The binder covered a surface of an HTH arsR-type domain-containing protein made of neighbouring helices, their connecting loops and a few strand residues. It was an antibody Fv, numbered here sequentially along each chain rather than by an antibody scheme. All structures and binding effects were computed, not measured, and may be mistaken.

Target sequence: MDAQQRNQLAALFHALADPTRLQILEHLKIGEHKVKDLTEHLGLAQSTVSAHLACLRDSELVSVRTQGRASMYSLNDSPQLEQVLSKAGELSRPGITAHHWNEQHPHAEAEK

Starting design: VH: QVQLQQSGPRLVRPSQTLSLTCAISGDSITNVKAIWSWIRQSPSRGLEWLGRTLGLMWVHNDYAVSVKSRITVNPDTSRNQFTLQLNSVTPEDTALYYCARTERASPRRKNRKFYWGQGTLVTVSS VL: QSALTQPASVSGSPGQSITISCTGTSSDIGDYDYVSWYQQHPDKAPKVLLYEVSKRPSGVSSRFSGSKSGNTASLTISGLQAEDQADYHCSSSPKPGELVFGGGTKLTVL

Co-folded model of the target and the binder:
Amino acid sequence: MDAQQRNQLAALFHALADPTRLQILEHLKIGEHKVKDLTEHLGLAQSTVSAHLACLRDSELVSVRTQGRASMYSLNDSPQLEQVLSKAGELSRPGITAHHWNEQHPHAEAEK
Amino acid sequence: QVQLQQSGPRLVRPSQTLSLTCAISGDSITNVKAIWSWIRQSPSRGLEWLGRTLGLMWVHNDYAVSVKSRITVNPDTSRNQFTLQLNSVTPEDTALYYCARTERASPRRKNRKFYWGQGTLVTVSS
Amino acid sequence: QSALTQPASVSGSPGQSITISCTGTSSDIGDYDYVSWYQQHPDKAPKVLLYEVSKRPSGVSSRFSGSKSGNTASLTISGLQAEDQADYHCSSSPKPGELVFGGGTKLTVL
Repeated sequence: MDAQQRNQLAALFHALADPTRLQILEHLKIGEHKVKDLTEHLGLAQSTVSAHLACLRDSELVSVRTQGRASMYSLNDSPQLEQVLSKAGELSRPGITAHHWNEQHPHAEAEK
Repeated sequence: QVQLQQSGPRLVRPSQTLSLTCAISGDSITNVKAIWSWIRQSPSRGLEWLGRTLGLMWVHNDYAVSVKSRITVNPDTSRNQFTLQLNSVTPEDTALYYCARTERASPRRKNRKFYWGQGTLVTVSS
Repeated sequence: QSALTQPASVSGSPGQSITISCTGTSSDIGDYDYVSWYQQHPDKAPKVLLYEVSKRPSGVSSRFSGSKSGNTASLTISGLQAEDQADYHCSSSPKPGELVFGGGTKLTVL
């Protein structure tokens, strides 16, 4: 894997590395949503949801189209994306937190 | 050809759990296009959607408000089937129960298929 | 939550055209094209006639057609035949992965 491939893969994982964005992808796996519907499901401000959708759209994980006056977001679904998320779920297990190292090592947080 | 074969008891006593199984052939429960649903039909309520699964661990199941507190839909990928469990049944749960394969609403679908199981008449009585 | 409204019954003579309506809200039907129609003969499972308002699956006769105007979807059966006597249901998907059904319409062919 060359440096460009590594950077591209890291960008993809960065887009996925957020609990809210994972929730958005979960809802979009079921079907298209208006932004308003996503805000209701997530209980978040529309500006917050729109920022996450922009991040997902920039990574080509979601697409948007117009239907009437609404913007409809959909998952750019593929067998590859499905396998990544499903296998990541299998790899994930109880006791894995976002990062116990960051929560348990205050000096590490100061370095950033 | 996709086929949905239902099985389960036809008589359930009040307060017990209604349990039905839908076995899938000609497709996979993890098919990215598919939504796996339970629907029931009675003379008084007509057709009634109960709940669905995508057969995916990372995607939540969803249920109709009317049964939400009593229902579970369980996918079983190893047996390529999914089950309905409806707890604390009453005579009002007497109905013809169907499993179904529906497809996600998508503008890219040209031939959207909807498959029904054969139906199971479940009677809830003493 | 929202129920789709269908007439309880309609009737027609062989060779005629009939229309069955299915009315909801903007969130059920008006804003989306996720309306489906089903035919159900006695003691049989429903069979899909139309999906996405007007699309026919393979093997469904072109005598069945569909349309939508505002919050109302319509199923039209042309060249009515005795075998068309059945119950007809509509559905919508106002939330992805969920279905809402109409009360059903009994079609009698006189």

Each design was built on the best one so far, called the parent.

What heavy-chain M57N and light-chain G97F produced was tighter predicted binding. Heavy-chain M57 had rested against target G89, whereas asparagine lay against S86 and hydrogen-bonded to its backbone. Light-chain G97 had only grazed target I30, and phenylalanine supplied a ring to meet H41. Either edit could have helped, and both were kept.

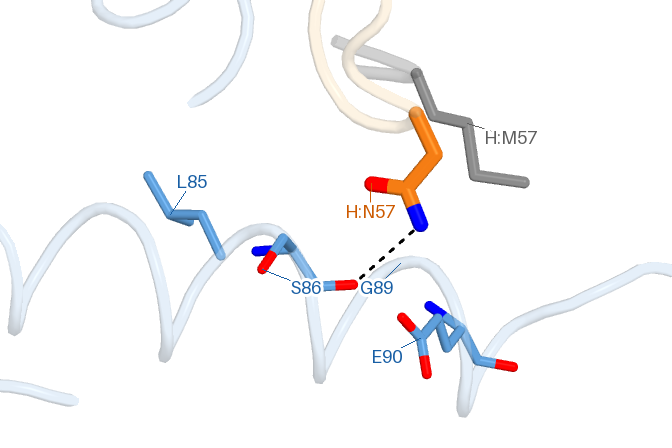
Heavy-chain M57N beside target L85, S86, G89 and E90, with the old side chain gray, the new one orange and target residues blue. Throughout, dashed lines are the polar contacts of just the one model drawn; a bond that most other predictions lack is treated as absent in the text.

The sequence containing heavy-chain V32Y and R104M and light-chain P96G was predicted to bind more tightly. Heavy-chain Y32 retained valine's contact with target E82, spread across D77, S78 and P79, and made a backbone hydrogen bond to K29. Heavy-chain M104 gave up a salt bridge with target D77 but removed a positive charge near K29. Light-chain G96 lost proline's packing against target I30, H33 and H41. All three edits went forward, their contributions unseparated.

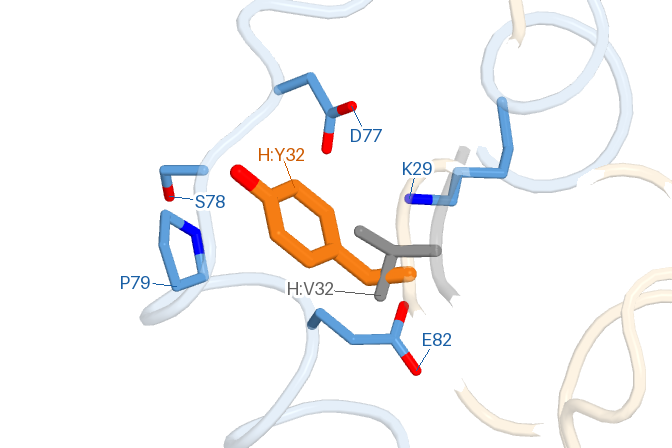
Heavy-chain V32Y with target K29, D77, S78, P79 and E82.

Heavy-chain L56F with light-chain K95T, set against the parent, left the predicted advantage with the parent. Heavy-chain F56 touched target K29 as well as E82, while light-chain position 95 moved from target D37 to H33 and H41. Removing a lysine beside an acidic residue may have been the cost.

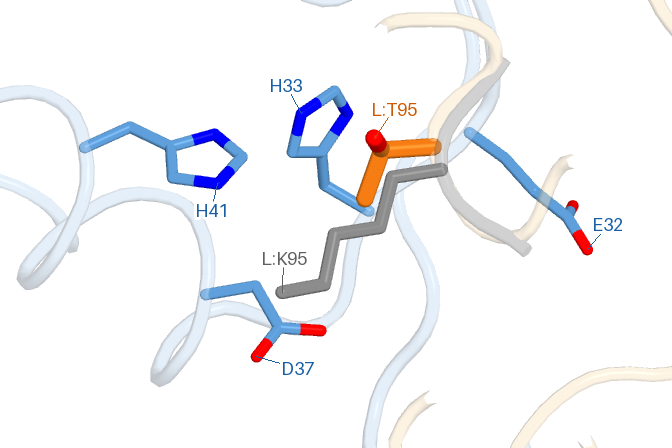
Light-chain K95T with target E32, H33, D37 and H41.

Heavy-chain W58H produced essentially unaltered predicted binding. Tryptophan had lain against target L25, E26, K29, E82, L85 and S86 and hydrogen-bonded to E82, while histidine found no lasting contact. The binder shifted, bringing heavy-chain Y32 onto target K29 and L85, which may have compensated. The parent stayed.

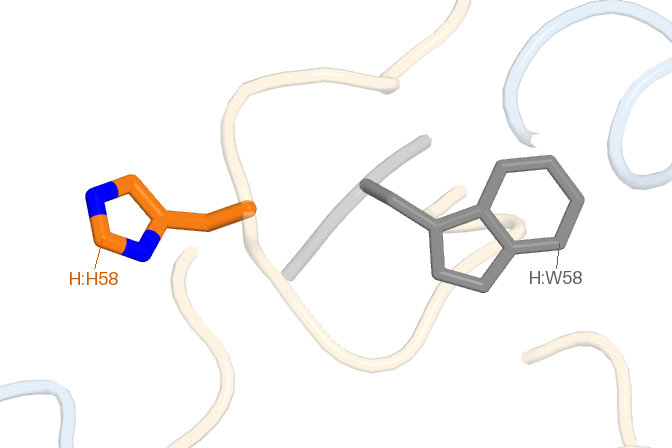
Heavy-chain W58H, with the old binder laid onto the new pose and no target residue near enough to draw.

The sequence containing light-chain G96P bound more tightly in the prediction and became the parent. Glycine had only brushed target I30 and G31. The restored proline sat against target H33, and light-chain Y32 gained contact with target H33 and D37, although hydrogen bonds to Q67 and E32 were lost. Proline restricts the backbone and may have steadied the loop, suggesting that the earlier gain had come despite P96G.

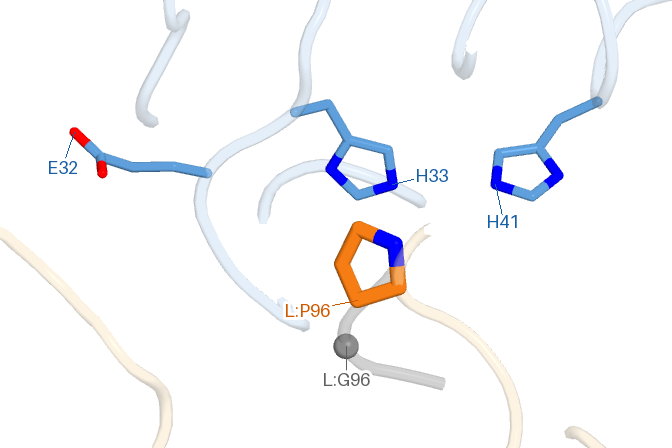
Light-chain G96P with target E32, H33 and H41, the old binder laid onto the new pose.

Heavy-chain L54Q with light-chain Y34T, compared with the parent, came to a predicted tie. Glutamine lay against target K29 as leucine had, while threonine lost tyrosine's hydrogen bond to the backbone of target E32. New hydrogen bonds elsewhere, to target D77 and Q67, may have offset that loss. Neither edit was kept.

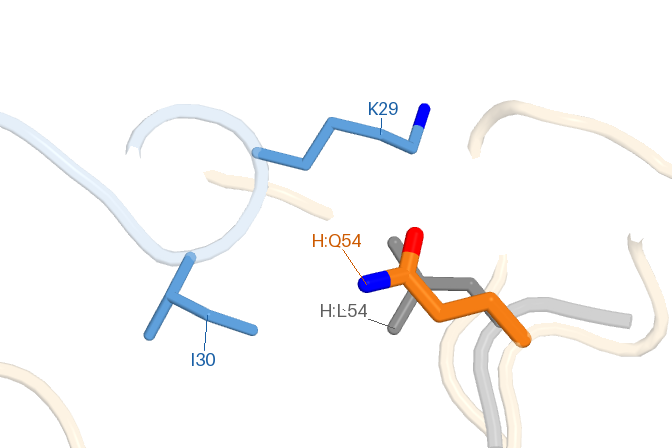
Heavy-chain L54Q with target K29 and I30.

What heavy-chain W58L and light-chain P96E produced was far weaker predicted binding. The edits removed both the indole spanning the target helices around E26 and E82 and the proline against target H33. The variant could not be placed reliably, so its contacts offered no explanation.

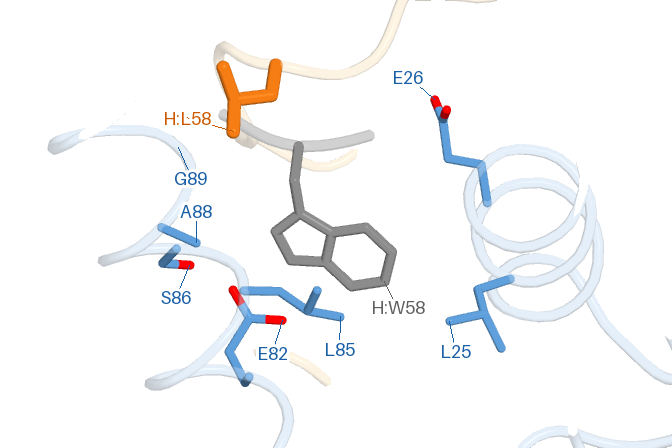
Heavy-chain W58L laid onto the parent's pose, near target L25, E26, E82, L85 and S86.

The sequence containing heavy-chain W58V alone was predicted to bind more loosely. Valine merely grazed target L22, and was presumably too small to replace the indole. The binder shifted and heavy-chain Y32 again moved onto target K29 and L85. Because a similar move accompanied the histidine tie, the contacts did not fully explain the difference.

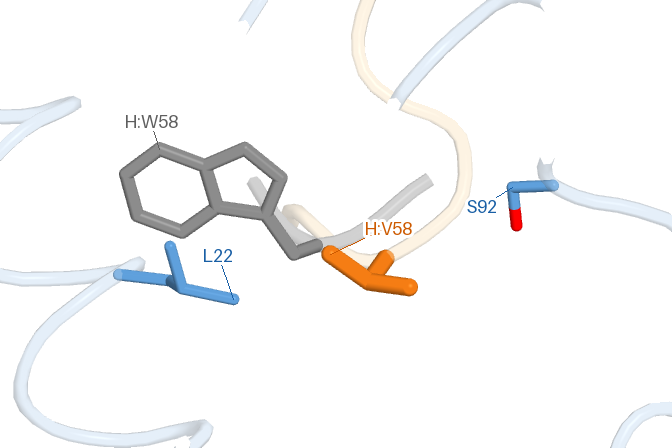
Heavy-chain W58V with target L22 and S92, the old binder laid onto the new pose.

For heavy-chain R52W and A105K with light-chain Y32K versus the parent, the predicted advantage went to the parent by a wide margin. Heavy-chain W52 still met target I30, and heavy-chain K105 found no stable partner. Light-chain Y32 had nestled against target H33, K34, D37 and M72, hydrogen-bonding to D37 and the K34 backbone. Lysine held none of this, and the pose shifted. That loss was a plausible cause, though not isolated here.

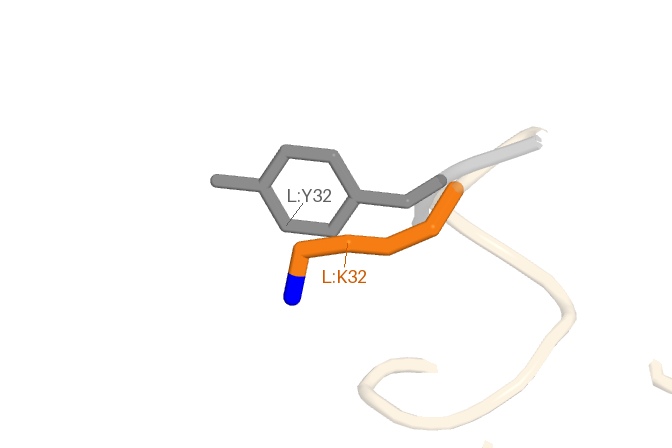
Light-chain Y32K, with the old binder laid onto the new pose and no target residue near enough to draw.

Heavy-chain W58H with light-chain P96Y produced much weaker predicted binding. Histidine scarcely reached target E26, tyrosine lost proline's contact with target H33, and heavy-chain N57 let go of target S86. W58H alone had been neutral in an earlier parent, so the damage may have come from P96Y or from disturbing both chains together.

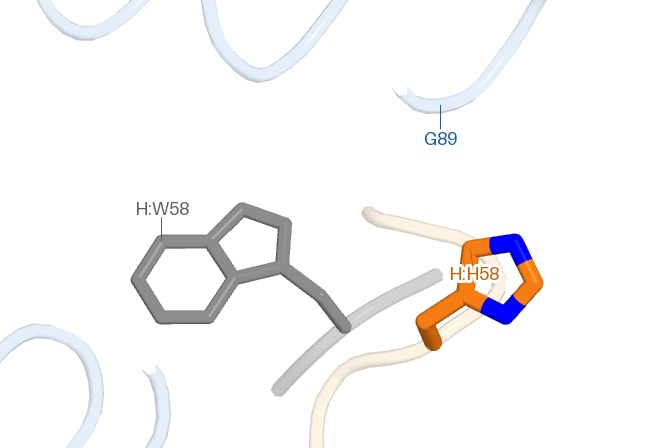
Heavy-chain W58H with target G89, the old binder laid onto the new pose.

The sequence containing only light-chain Y32E was predicted to bind far more loosely. Glutamate lost the tyrosine's packing and hydrogen bonds and just brushed target Q67. Light-chain Y34 and K95 also lost hydrogen bonds to target E32 and H41, respectively. A carboxylate was probably ill suited here, lacking a ring and sharing the charge of target D37.

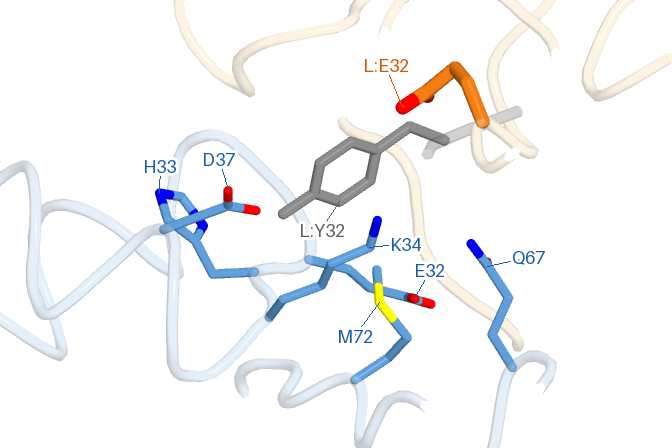
Light-chain Y32E with target E32, H33, K34, D37, Q67 and M72.

Heavy-chain I35L and R109H with light-chain Y32W, weighed against the parent, gave the parent the predicted advantage. Both heavy-chain positions remained marginal to the interface. Tryptophan met target E32 and M72 but lost the contacts with H33, K34 and D37. Aromatic character alone seemed insufficient, although the other edits could have contributed.

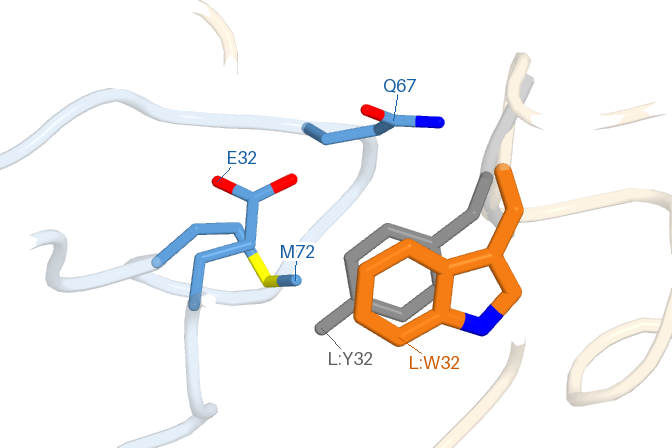
Light-chain Y32W with target E32, Q67 and M72, the old binder laid onto the new pose.

What light-chain K95Y produced was about the same predicted binding. Lysine had formed a salt bridge with target E40. Tyrosine instead lay against target H33, D37 and H41 and hydrogen-bonded to the D37 backbone, apparently an even exchange. The lysine was retained.

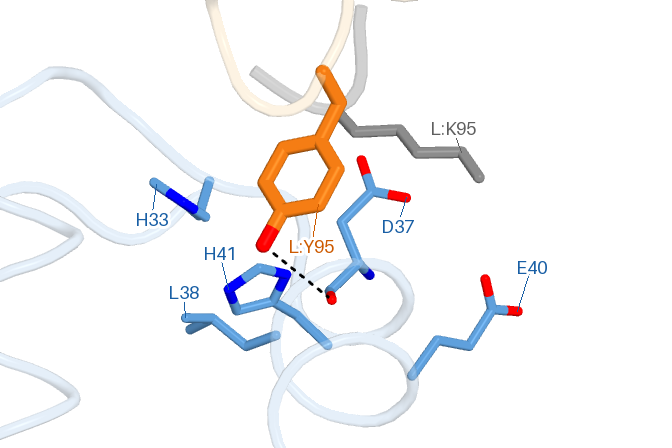
Light-chain K95Y with target H33, D37, L38, E40 and H41.

The sequence containing heavy-chain V59D and light-chain P96A was computed to bind much more loosely. Alanine still touched target H33 and added a backbone hydrogen bond to it. Aspartate lost valine's faint contact with target E26 and K29, and nearby heavy-chain N57 and W58 lost their hydrogen bonds to target S86 and E82. A negative charge near target E26 may have unsettled this loop.

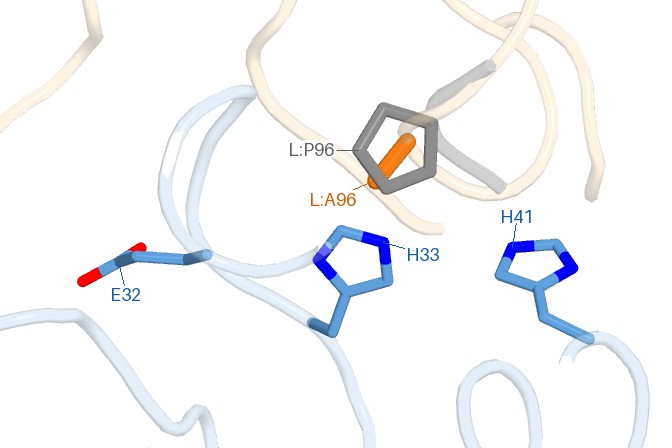
Light-chain P96A with target E32, H33 and H41.

For heavy-chain L54F, H60S and P107S versus the parent, the predicted advantage went to the variant. Heavy-chain F54 stayed against target K29, and heavy-chain S60 preserved histidine's hydrogen bonds to target E26 while reaching K112. Heavy-chain S107 gave up proline's packing on target E32 and S74. Elsewhere, target D77 gained a hydrogen bond from heavy-chain Y32 and a salt bridge from heavy-chain K33. No single edit could be credited, and all were kept.

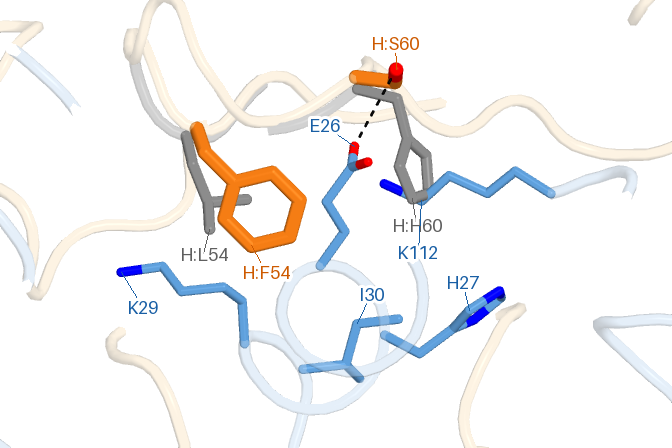
Heavy-chain H60S and L54F with target E26, H27, K29, I30 and K112.

That design was the best overall, with a confidently modelled interface and far better predicted binding than the start. It carried heavy-chain V32Y, L54F, M57N, H60S, R104M and P107S, plus light-chain G97F.

Final design: VH: QVQLQQSGPRLVRPSQTLSLTCAISGDSITNYKAIWSWIRQSPSRGLEWLGRTFGLNWVSNDYAVSVKSRITVNPDTSRNQFTLQLNSVTPEDTALYYCARTEMASSRRKNRKFYWGQGTLVTVSS VL: QSALTQPASVSGSPGQSITISCTGTSSDIGDYDYVSWYQQHPDKAPKVLLYEVSKRPSGVSSRFSGSKSGNTASLTISGLQAEDQADYHCSSSPKPFELVFGGGTKLTVL

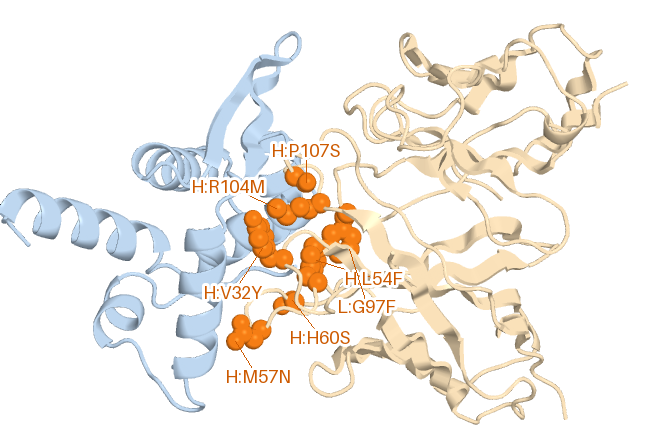
The final complex, with the target pale blue, the binder pale orange and side chains that differ from the start as orange spheres.

The predictions favored aromatic side chains that both packed and hydrogen-bonded. The clearest was light-chain Y32, against target H33, K34, D37 and M72. Heavy-chain W58 bridged the target helices bearing E26 and E82, and no replacement improved on it, though histidine once tied in a shifted pose. Proline was preferred to glycine at light-chain position 96, beside target H33, while position 95 accepted lysine or tyrosine near target D37.

Support was less direct for residues introduced in groups: heavy-chain Y32 across target D77, P79 and E82, uncharged heavy-chain F54 and M104 against target K29, small polar heavy-chain N57 and S60 at target S86 and E26, and light-chain F97 against target H41. The predictions disfavored glutamate at light-chain position 32 and valine at heavy-chain position 58. Combined edits also cautioned against lysine or tryptophan at light-chain position 32, an acid at heavy-chain position 59, and replacing heavy-chain W58 and light-chain P96 together.